User: A tryptophan sits beside a histidine in a loop of my target, a Rieske 2Fe-2S domain-containing protein from Acidobacteriota. How does this minibinder meet that site?
Target: MVRVTTLTSLPPGTMIPATIDGKDLVICNDQGTVHAFDGLCPHRNGPLWQGNFVDGRIVCPWHAWEFRCDKGCLDYNSDITLTRYPVVIQGDDVFVDA
Starting binder: QSPYNIDFRPLSKEEALELAVKIVPKLSGGPPSTLSPEKKFAVVQGSLEFQGILKELEEFNEEAEKKGKKPSIEEYFKFLSKKIDEFRKKHQ

Folding the sequences together gives this model.
């Protein structure tokens, strides 16, 4: 597992980019729960880590597809999912196994 | 006052939100959005910023101001739709 950030640096309602072994990820905090996903949008491989985070949705900057941080899927179609990575919180430290 | 770099001057706040609601489906090409108009505006602003369209929008606004014109919602929609289509062609 790799330490990617701190909870202090990832308050609820925010998202940050992370890179682990050359793999780009997004780390989002939805109402106090932290989730980690692969950064490539399943639509056309748009870079989710360059998008924004609006009301618990990860928004792809290419086509504005909206993925739920809490469920790891397209907001309107739960069959279209992001690759999820395990997250462990140790004190203020956020670790991800990608 | 907007916390974003986007400026839909001379549109009112209500007109800017109406425009954002129209632009979201143009960006997505299919998936609907259940976000409020204010949140849809945030989505549009972030997308236009990433696509490099905000500079072109500033120029569009400056040209209209020099001519003493107030672009309508429809004129903004046509302008933005064209720029979004150009971006999509590069990233299909």
């Amino acid at each position: 597992m790799v330490r990617v950030t701190t909870l202090t640096s990832l308050p609820p309602g925010t998202m940050i980019p992370a890179t682990i072994d050359g793999k780009d990820l997004v780390i989002c905090n939805d109402q106090g729960t932290v989730h980690a996903f692969d950064g490539l949008c399943p639509h056309r491989n748009g870079p989710l880590w360059q998008g924004n985070f609006v009301d618990g949705r990860i928004v792809c900057p290419w086509h504005a597809w909206e993925f739920r941080c809490d469920k790891g899927c397209l907001d309107y179609n739960s069959d279209i999912t992001l690759t999820r990575y395990p997250v462990v919180i140790q004190g203020d430290d956020v670790f991800v196994d990608a | 006052q907007s916390p974003y770099n986007i400026d839909f001057r001379p549109l009112s706040k209500e007109e800017a939100l109406e425009l954002a609601v129209k632009i979201v489906p143009k960006l997505s090409g299919g998936p609907p959005s259940t976000l409020s108009p204010e949140k849809k505006f945030a989505v549009v602003q972030g997308s236009l910023e990433f696509q490099g369209i905000l500079k072109e929008l500033e120029e569009f606004n400056e040209e209209a101001e020099k001519k003493g014109k107030k672009p309508s919602i429809e004129e903004y929609f046509k302008f933005l739709s064209k720029k979004i289509d150009e971006f999509r062609k590069k990233h299909q």

Expert: The tryptophan is target Trp62, touched by the binder's second and fourth helices. The binder's first helix meets target His63 through Trp65, and the following loop reaches target Glu66 and Tyr76. All structures and binding effects here are computed rather than measured, so they may be mistaken. Each variant is compared with the baseline, the best design so far.

User: What does Leu35→Lys + Ala42→Pro + Arg88→His do to the binder?

Expert: Loop residue Leu35 lies against target Asp55, Arg57 and Glu66. In the second helix, Ala42 touches target Val54 and hydrogen-bonds through its backbone to Asn52; in the fourth, Arg88 meets target His63. The modelled interaction gets weaker, and the binder cannot be placed reliably. Proline may disturb the helix, though any of these swaps could be responsible.

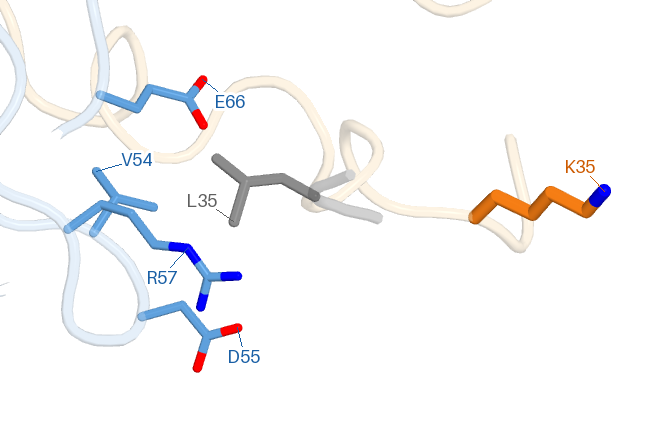
Leu35→Lys is overlaid on the baseline's pose near target Asp55, Arg57 and Glu66, with the old side chain gray, the new one orange and target residues blue. Each close-up shows one of several predicted models, with close polar atoms joined by dashes; a bond that most other predictions lack is treated as absent in the text.

User: And Pro31→Thr + Pro32→Trp + Leu35→Arg?

Expert: These loop prolines rest on target Trp65 and Tyr76 respectively, with Leu35 as before. The combination is predicted to be deleterious and leaves the pose uncertain. Proline restricts backbone motion, so losing both may loosen the loop.

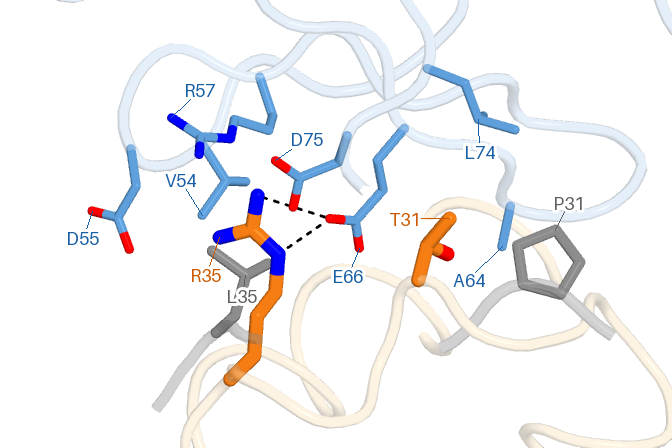
Leu35→Arg and Pro31→Thr are shown with target Asp55, Arg57, Glu66 and Leu74.

User: What about Leu27→Glu + Ser33→Asn + Phe87→Tyr?

Expert: First-helix Leu27 covers target Ala64, loop Ser33 hydrogen-bonds to target Glu66, and fourth-helix Phe87 touches target Trp62. Again the modelled interaction gets weaker, with no dependable pose. One possible cost is putting a charge against alanine's nonpolar methyl group.

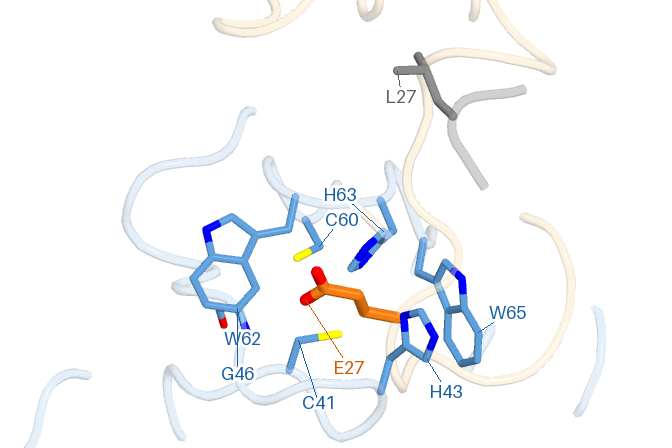
Leu27→Glu is overlaid on the baseline's pose near target Trp62, His63 and Trp65.

User: How does Leu27→Met + Ala42→Asp + Arg88→Gln fare?

Expert: The old residues contact target Ala64, Asn52 and Val54, and His63, respectively. The modelled interaction gets much stronger, and this variant becomes the baseline. Each new residue keeps its predecessor's partners, so the contacts don't explain the gain, and no single swap can take the credit.

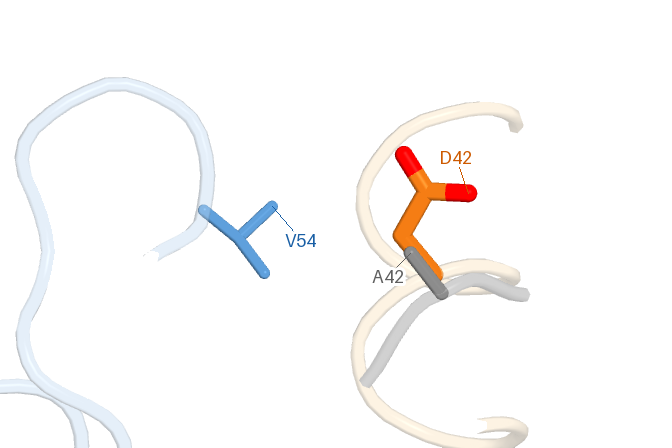
Ala42→Asp is shown beside target Val54.

User: What happens with Ser28→Ala + Pro31→Trp?

Expert: Ser28, in the first helix, pairs backbone to backbone with target His63 and also has a backbone hydrogen bond with Trp65. Pro31 now touches target Trp65 and Leu74. The pair is predicted to be strongly deleterious, and no clear binding arrangement emerges. Alanine can still make backbone bonds, so the cause may be the lost hydroxyl or tryptophan's bulk.

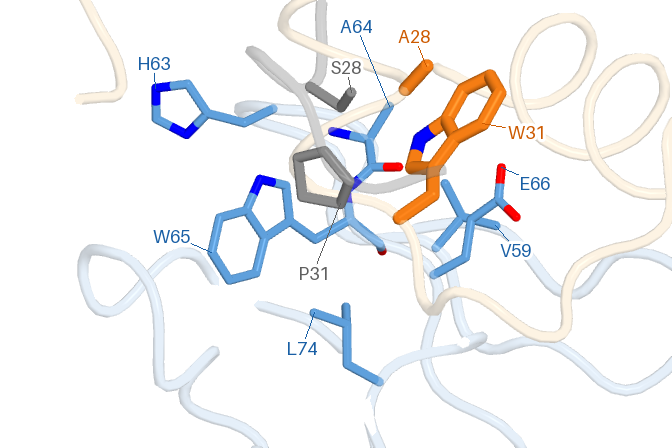
Pro31→Trp and Ser28→Ala are overlaid on the baseline's pose near target His63, Trp65 and Leu74.

User: And Met27→Tyr + Leu35→His + Lys39→Glu?

Expert: Met27 sits on target Ala64, Leu35 spans target Asp55, Arg57 and Glu66, and second-helix Lys39 lies along target Val54 and Asp55. Here the modelled interaction gets far weaker and the placement is unreliable. Glutamate could be repelled by target Asp55, although the other swaps cloud that reading.

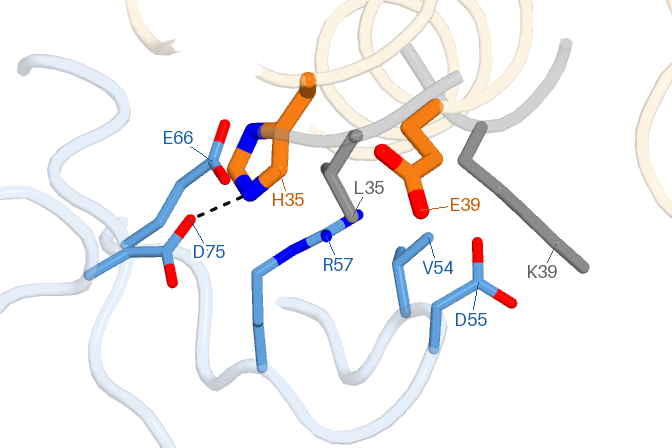
Leu35→His and Lys39→Glu are shown with target Val54, Asp55, Arg57 and Glu66.

User: What comes of Met27→Glu + Ser33→Leu + Gln88→Met?

Expert: Met27 touches target Ala64, Ser33 bonds to target Glu66, and Gln88 leans on target His63. The predicted effect is strongly deleterious, without a trustworthy pose. Leucine cannot replace serine's side-chain hydrogen bonding, and glutamate again brings charge to a nonpolar contact; either could matter.

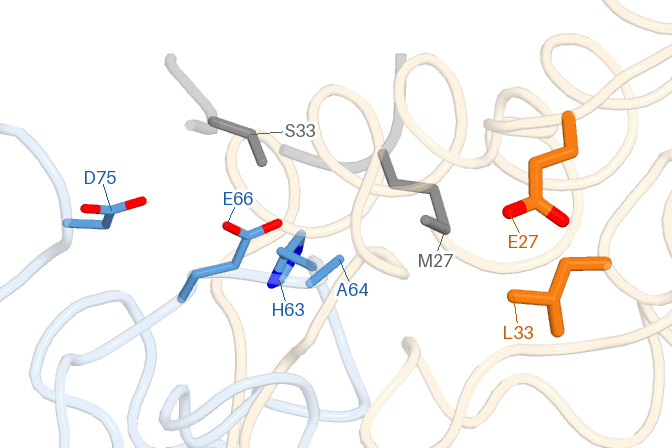
Met27→Glu and Ser33→Leu are overlaid on the baseline's pose near target His63, Ala64 and Glu66.

User: How about Leu35→Val + Val43→Leu + Gln92→Arg?

Expert: Leu35 has the same partners, second-helix Val43 sits against target Val54 and Val59, and terminal Gln92 just grazes target Arg44. The modelled interaction gets much weaker, leaving the binder's position unresolved. Positions 35 and 43 both stay hydrophobic, so shape may matter there, though Arg92 also brings a like charge toward target Arg44.

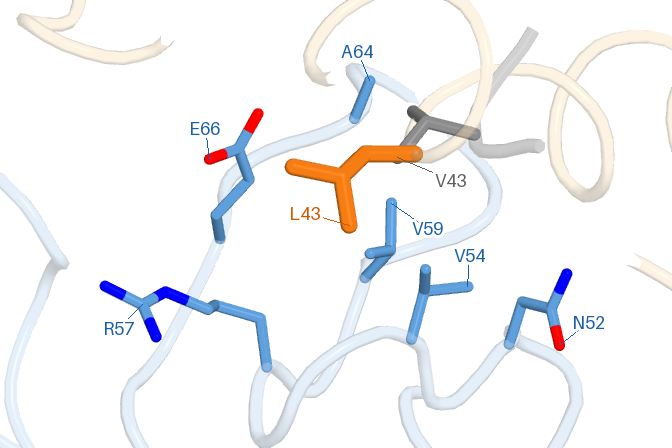
Val43→Leu is shown with target Asn52, Val54 and Val59.

User: What does Pro31→Thr + Lys39→Phe + His91→Asn do?

Expert: Pro31 contacts target Trp65 and Leu74, Lys39 target Val54 and Asp55, and fourth-helix His91 target Trp62. This is predicted to be neutral, so the baseline stays. Thr31 keeps only Leu74, while Phe39 and Asn91 retain the old partners. These positions seem tolerant, unless gains and losses cancel.

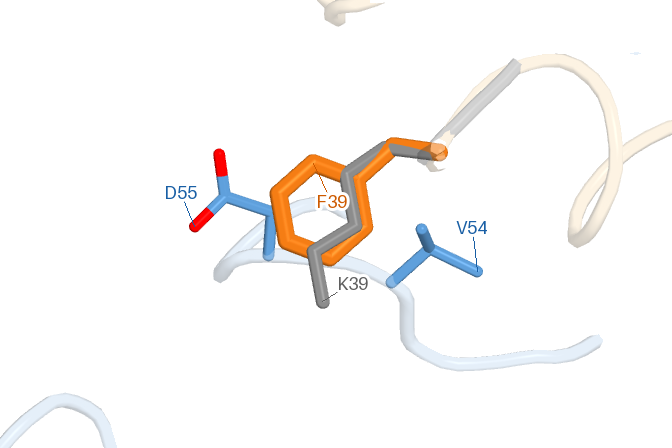
Lys39→Phe is shown beside target Val54 and Asp55.

User: And Met27→Leu + Thr34→Lys + Gln51→Trp?

Expert: Met27 covers target Ala64. Loop Thr34 hydrogen-bonds to target Arg57 and Asp75 and touches Tyr76, while second-helix Gln51 brushes target Pro61 and Trp62. A far weaker modelled interaction results, with the pose in doubt. Tryptophan might crowd that target loop, but its effect cannot be separated from the others.

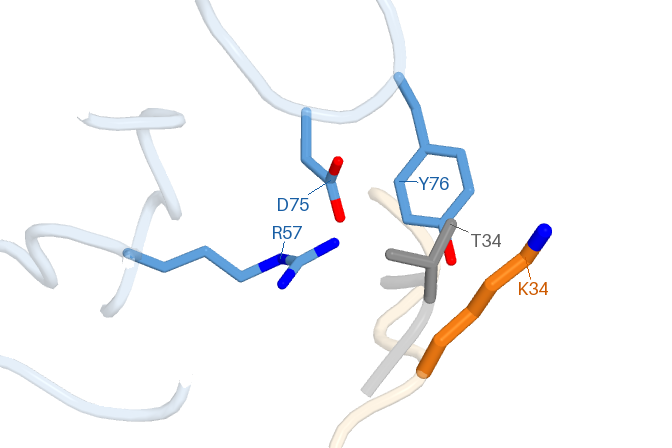
Thr34→Lys is shown with target Arg57, Asp75 and Tyr76.

User: What about Pro31→Arg + Phe50→Gln + Glu62→Asp?

Expert: Pro31 rests on target Trp65 and Leu74, and second-helix Phe50 on target Gln50, Pro61 and Trp62. The binder's Glu62, in the third helix, has no lasting target contact. The set is predicted to be beneficial and becomes the baseline.

Arg31 keeps proline's partners and adds a hydrogen bond to the backbone of target Asp75. Binder Gln50 gives up Trp62, but Ser47 now touches target Pro61 and Gln51 bonds to its backbone. Leu35 trades target Arg57 for Val54, while Ser28 loses its bond to target Trp65 and Thr34 its bond to Asp75. Arginine plausibly suits this spot because its long stem covers nonpolar surface while its tip donates hydrogen bonds, though the gain belongs to the whole set.

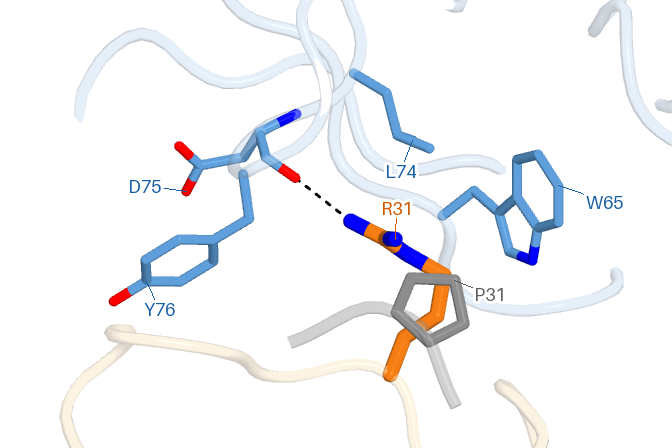
Pro31→Arg is shown with target Trp65, Leu74, Asp75 and Tyr76.

User: How does Pro10→Asn + Met27→Leu fare?

Expert: Loop residue Pro10 makes no regular contact, and Met27 now reaches both target His63 and Ala64. The modelled interaction gets weaker. Leu27 touches only Ala64, Asn10 stays off the target, and Leu35 regains target Arg57. Methionine's longer, flexible chain probably fits better, although Pro10 could matter indirectly.

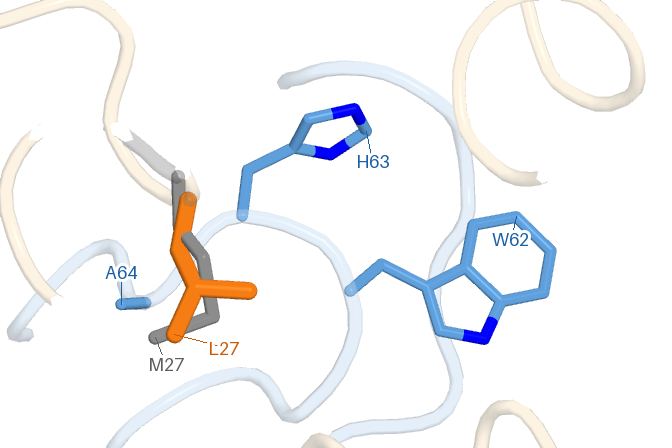
Met27→Leu is shown with target Trp62, His63 and Ala64.

User: And Glu18→Lys + Thr34→Lys?

Expert: First-helix Glu18 has no stable target partner, while Thr34 bonds to target Arg57 and touches Tyr76. The modelled interaction gets stronger, making this the baseline. Lys18 makes no steady contact and Lys34 keeps only Tyr76, so contacts don't explain it. Added positive charge may suit the target's nearby Asp55, Glu66 and Asp75. Lys34's earlier showing may reflect its companion swaps or the different baseline.

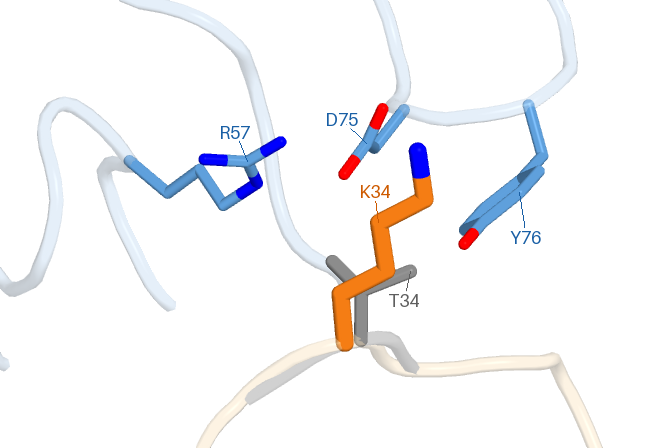
Thr34→Lys is shown beside target Arg57, Asp75 and Tyr76.

User: What happens with Pro32→Met + Leu35→Asn + Gln88→Ile?

Expert: Pro32 lies on target Tyr76, Leu35 on target Val54, Asp55 and Glu66, and Gln88 on target His63. The swaps are predicted to be strongly deleterious, and the binder finds no convincing placement. Every variant replacing Leu35 has lost ground, suggesting its size and nonpolar shape matter, though it never changes alone.

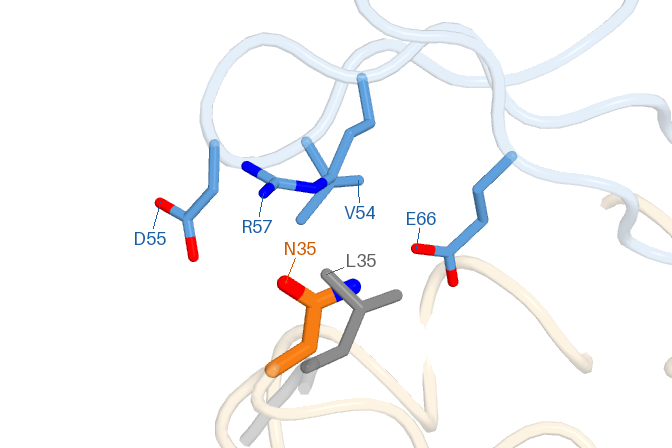
Leu35→Asn is shown with target Val54, Asp55, Arg57 and Glu66.

User: What about Ser28→Thr + Arg31→Gln + Gln92→Ser?

Expert: Ser28 pairs with the backbone of target His63, Arg31 touches target Trp65 and Leu74 and bonds to Asp75's backbone, and Gln92 skims target Arg44. The modelled interaction gets much weaker. Thr28 exchanges the His63 bond for contact with target Ala64 and a backbone bond with Trp65, and Met27 also loses His63. Gln31 keeps only Trp65, while Ser92 still skims Arg44. Losing the holds on His63 and Asp75 is a likely cause.

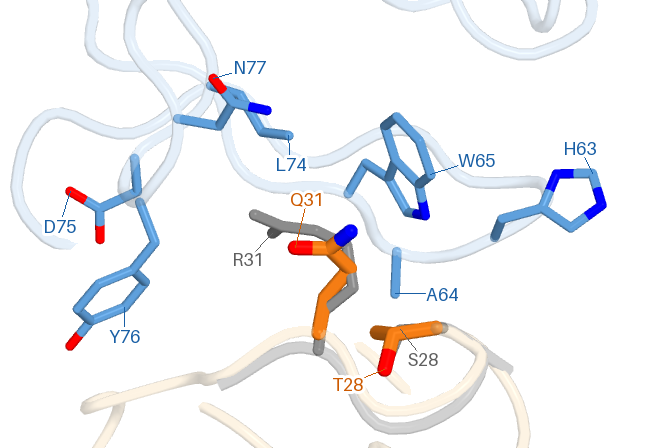
Arg31→Gln and Ser28→Thr are shown with target His63, Ala64, Trp65, Leu74 and Asp75.

User: And Val43→Ser + Gln88→Asn?

Expert: Val43 meets target Val59, and Gln88 target His63. The prediction is strongly deleterious, with no settled pose. Serine offers little nonpolar surface to a valine, and asparagine may be too short to reach the histidine.

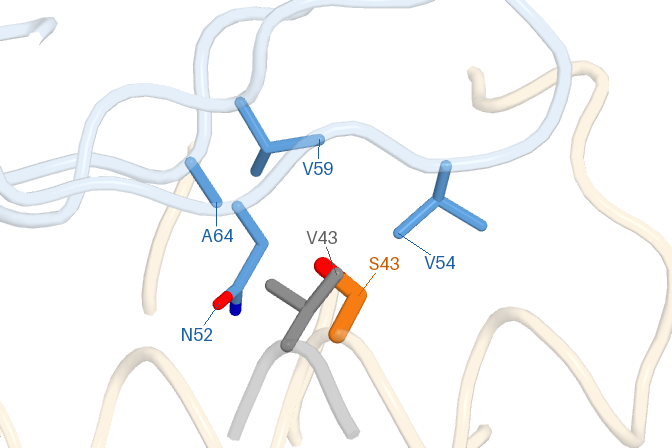
Val43→Ser is shown with target Asn52, Val54, Val59 and Ala64.

User: Which design is best overall?

Expert: The one carrying Glu18→Lys + Leu27→Met + Pro31→Arg + Thr34→Lys + Ala42→Asp + Phe50→Gln + Glu62→Asp + Arg88→Gln. Its modelled interaction is much stronger than the starting binder's, and its interface is predicted with confidence.
Final binder: QSPYNIDFRPLSKEEALKLAVKIVPKMSGGRPSKLSPEKKFDVVQGSLEQQGILKELEEFNDEAEKKGKKPSIEEYFKFLSKKIDEFQKKHQ

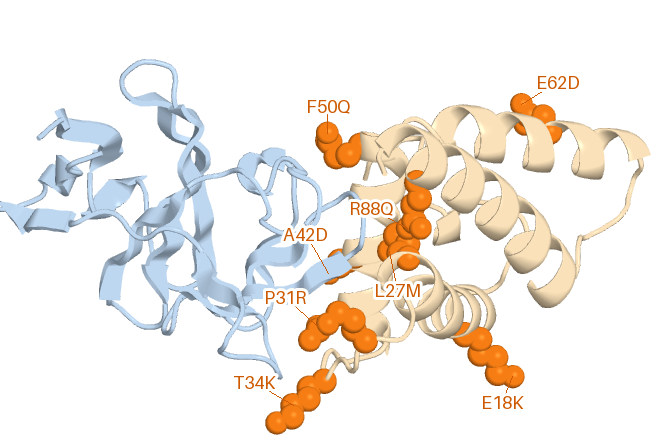
The final complex shows the target in pale blue and the binder in pale orange, with side chains that differ from the start as orange spheres.

User: What does this target want from a binder?

Expert: Around target His63 and Ala64, the predictions favor flexible, nonpolar Met27, small Ser28 with its backbone bond, and Gln88. In the binder's loop they favor Arg31 reaching across target Trp65 and Leu74 to Asp75, Pro32 and Lys34 against target Tyr76, and Ser33 bonding to target Glu66. Hydrophobic Leu35 and Val43 cover target Val54 and Val59, and Lys39 forms a salt bridge with target Asp55, although a variant with phenylalanine there is neutral. Polar Ser47 and Gln51 bond to the target's backbone around Pro61, while Phe87 and His91 flank target Trp62.

The predictions argue against glutamate at binder positions 27 or 39, proline at 42, and replacing Ser28, Pro32, Ser33, Leu35 or Val43. Because every variant combines swaps, these preferences are inferred rather than established one position at a time.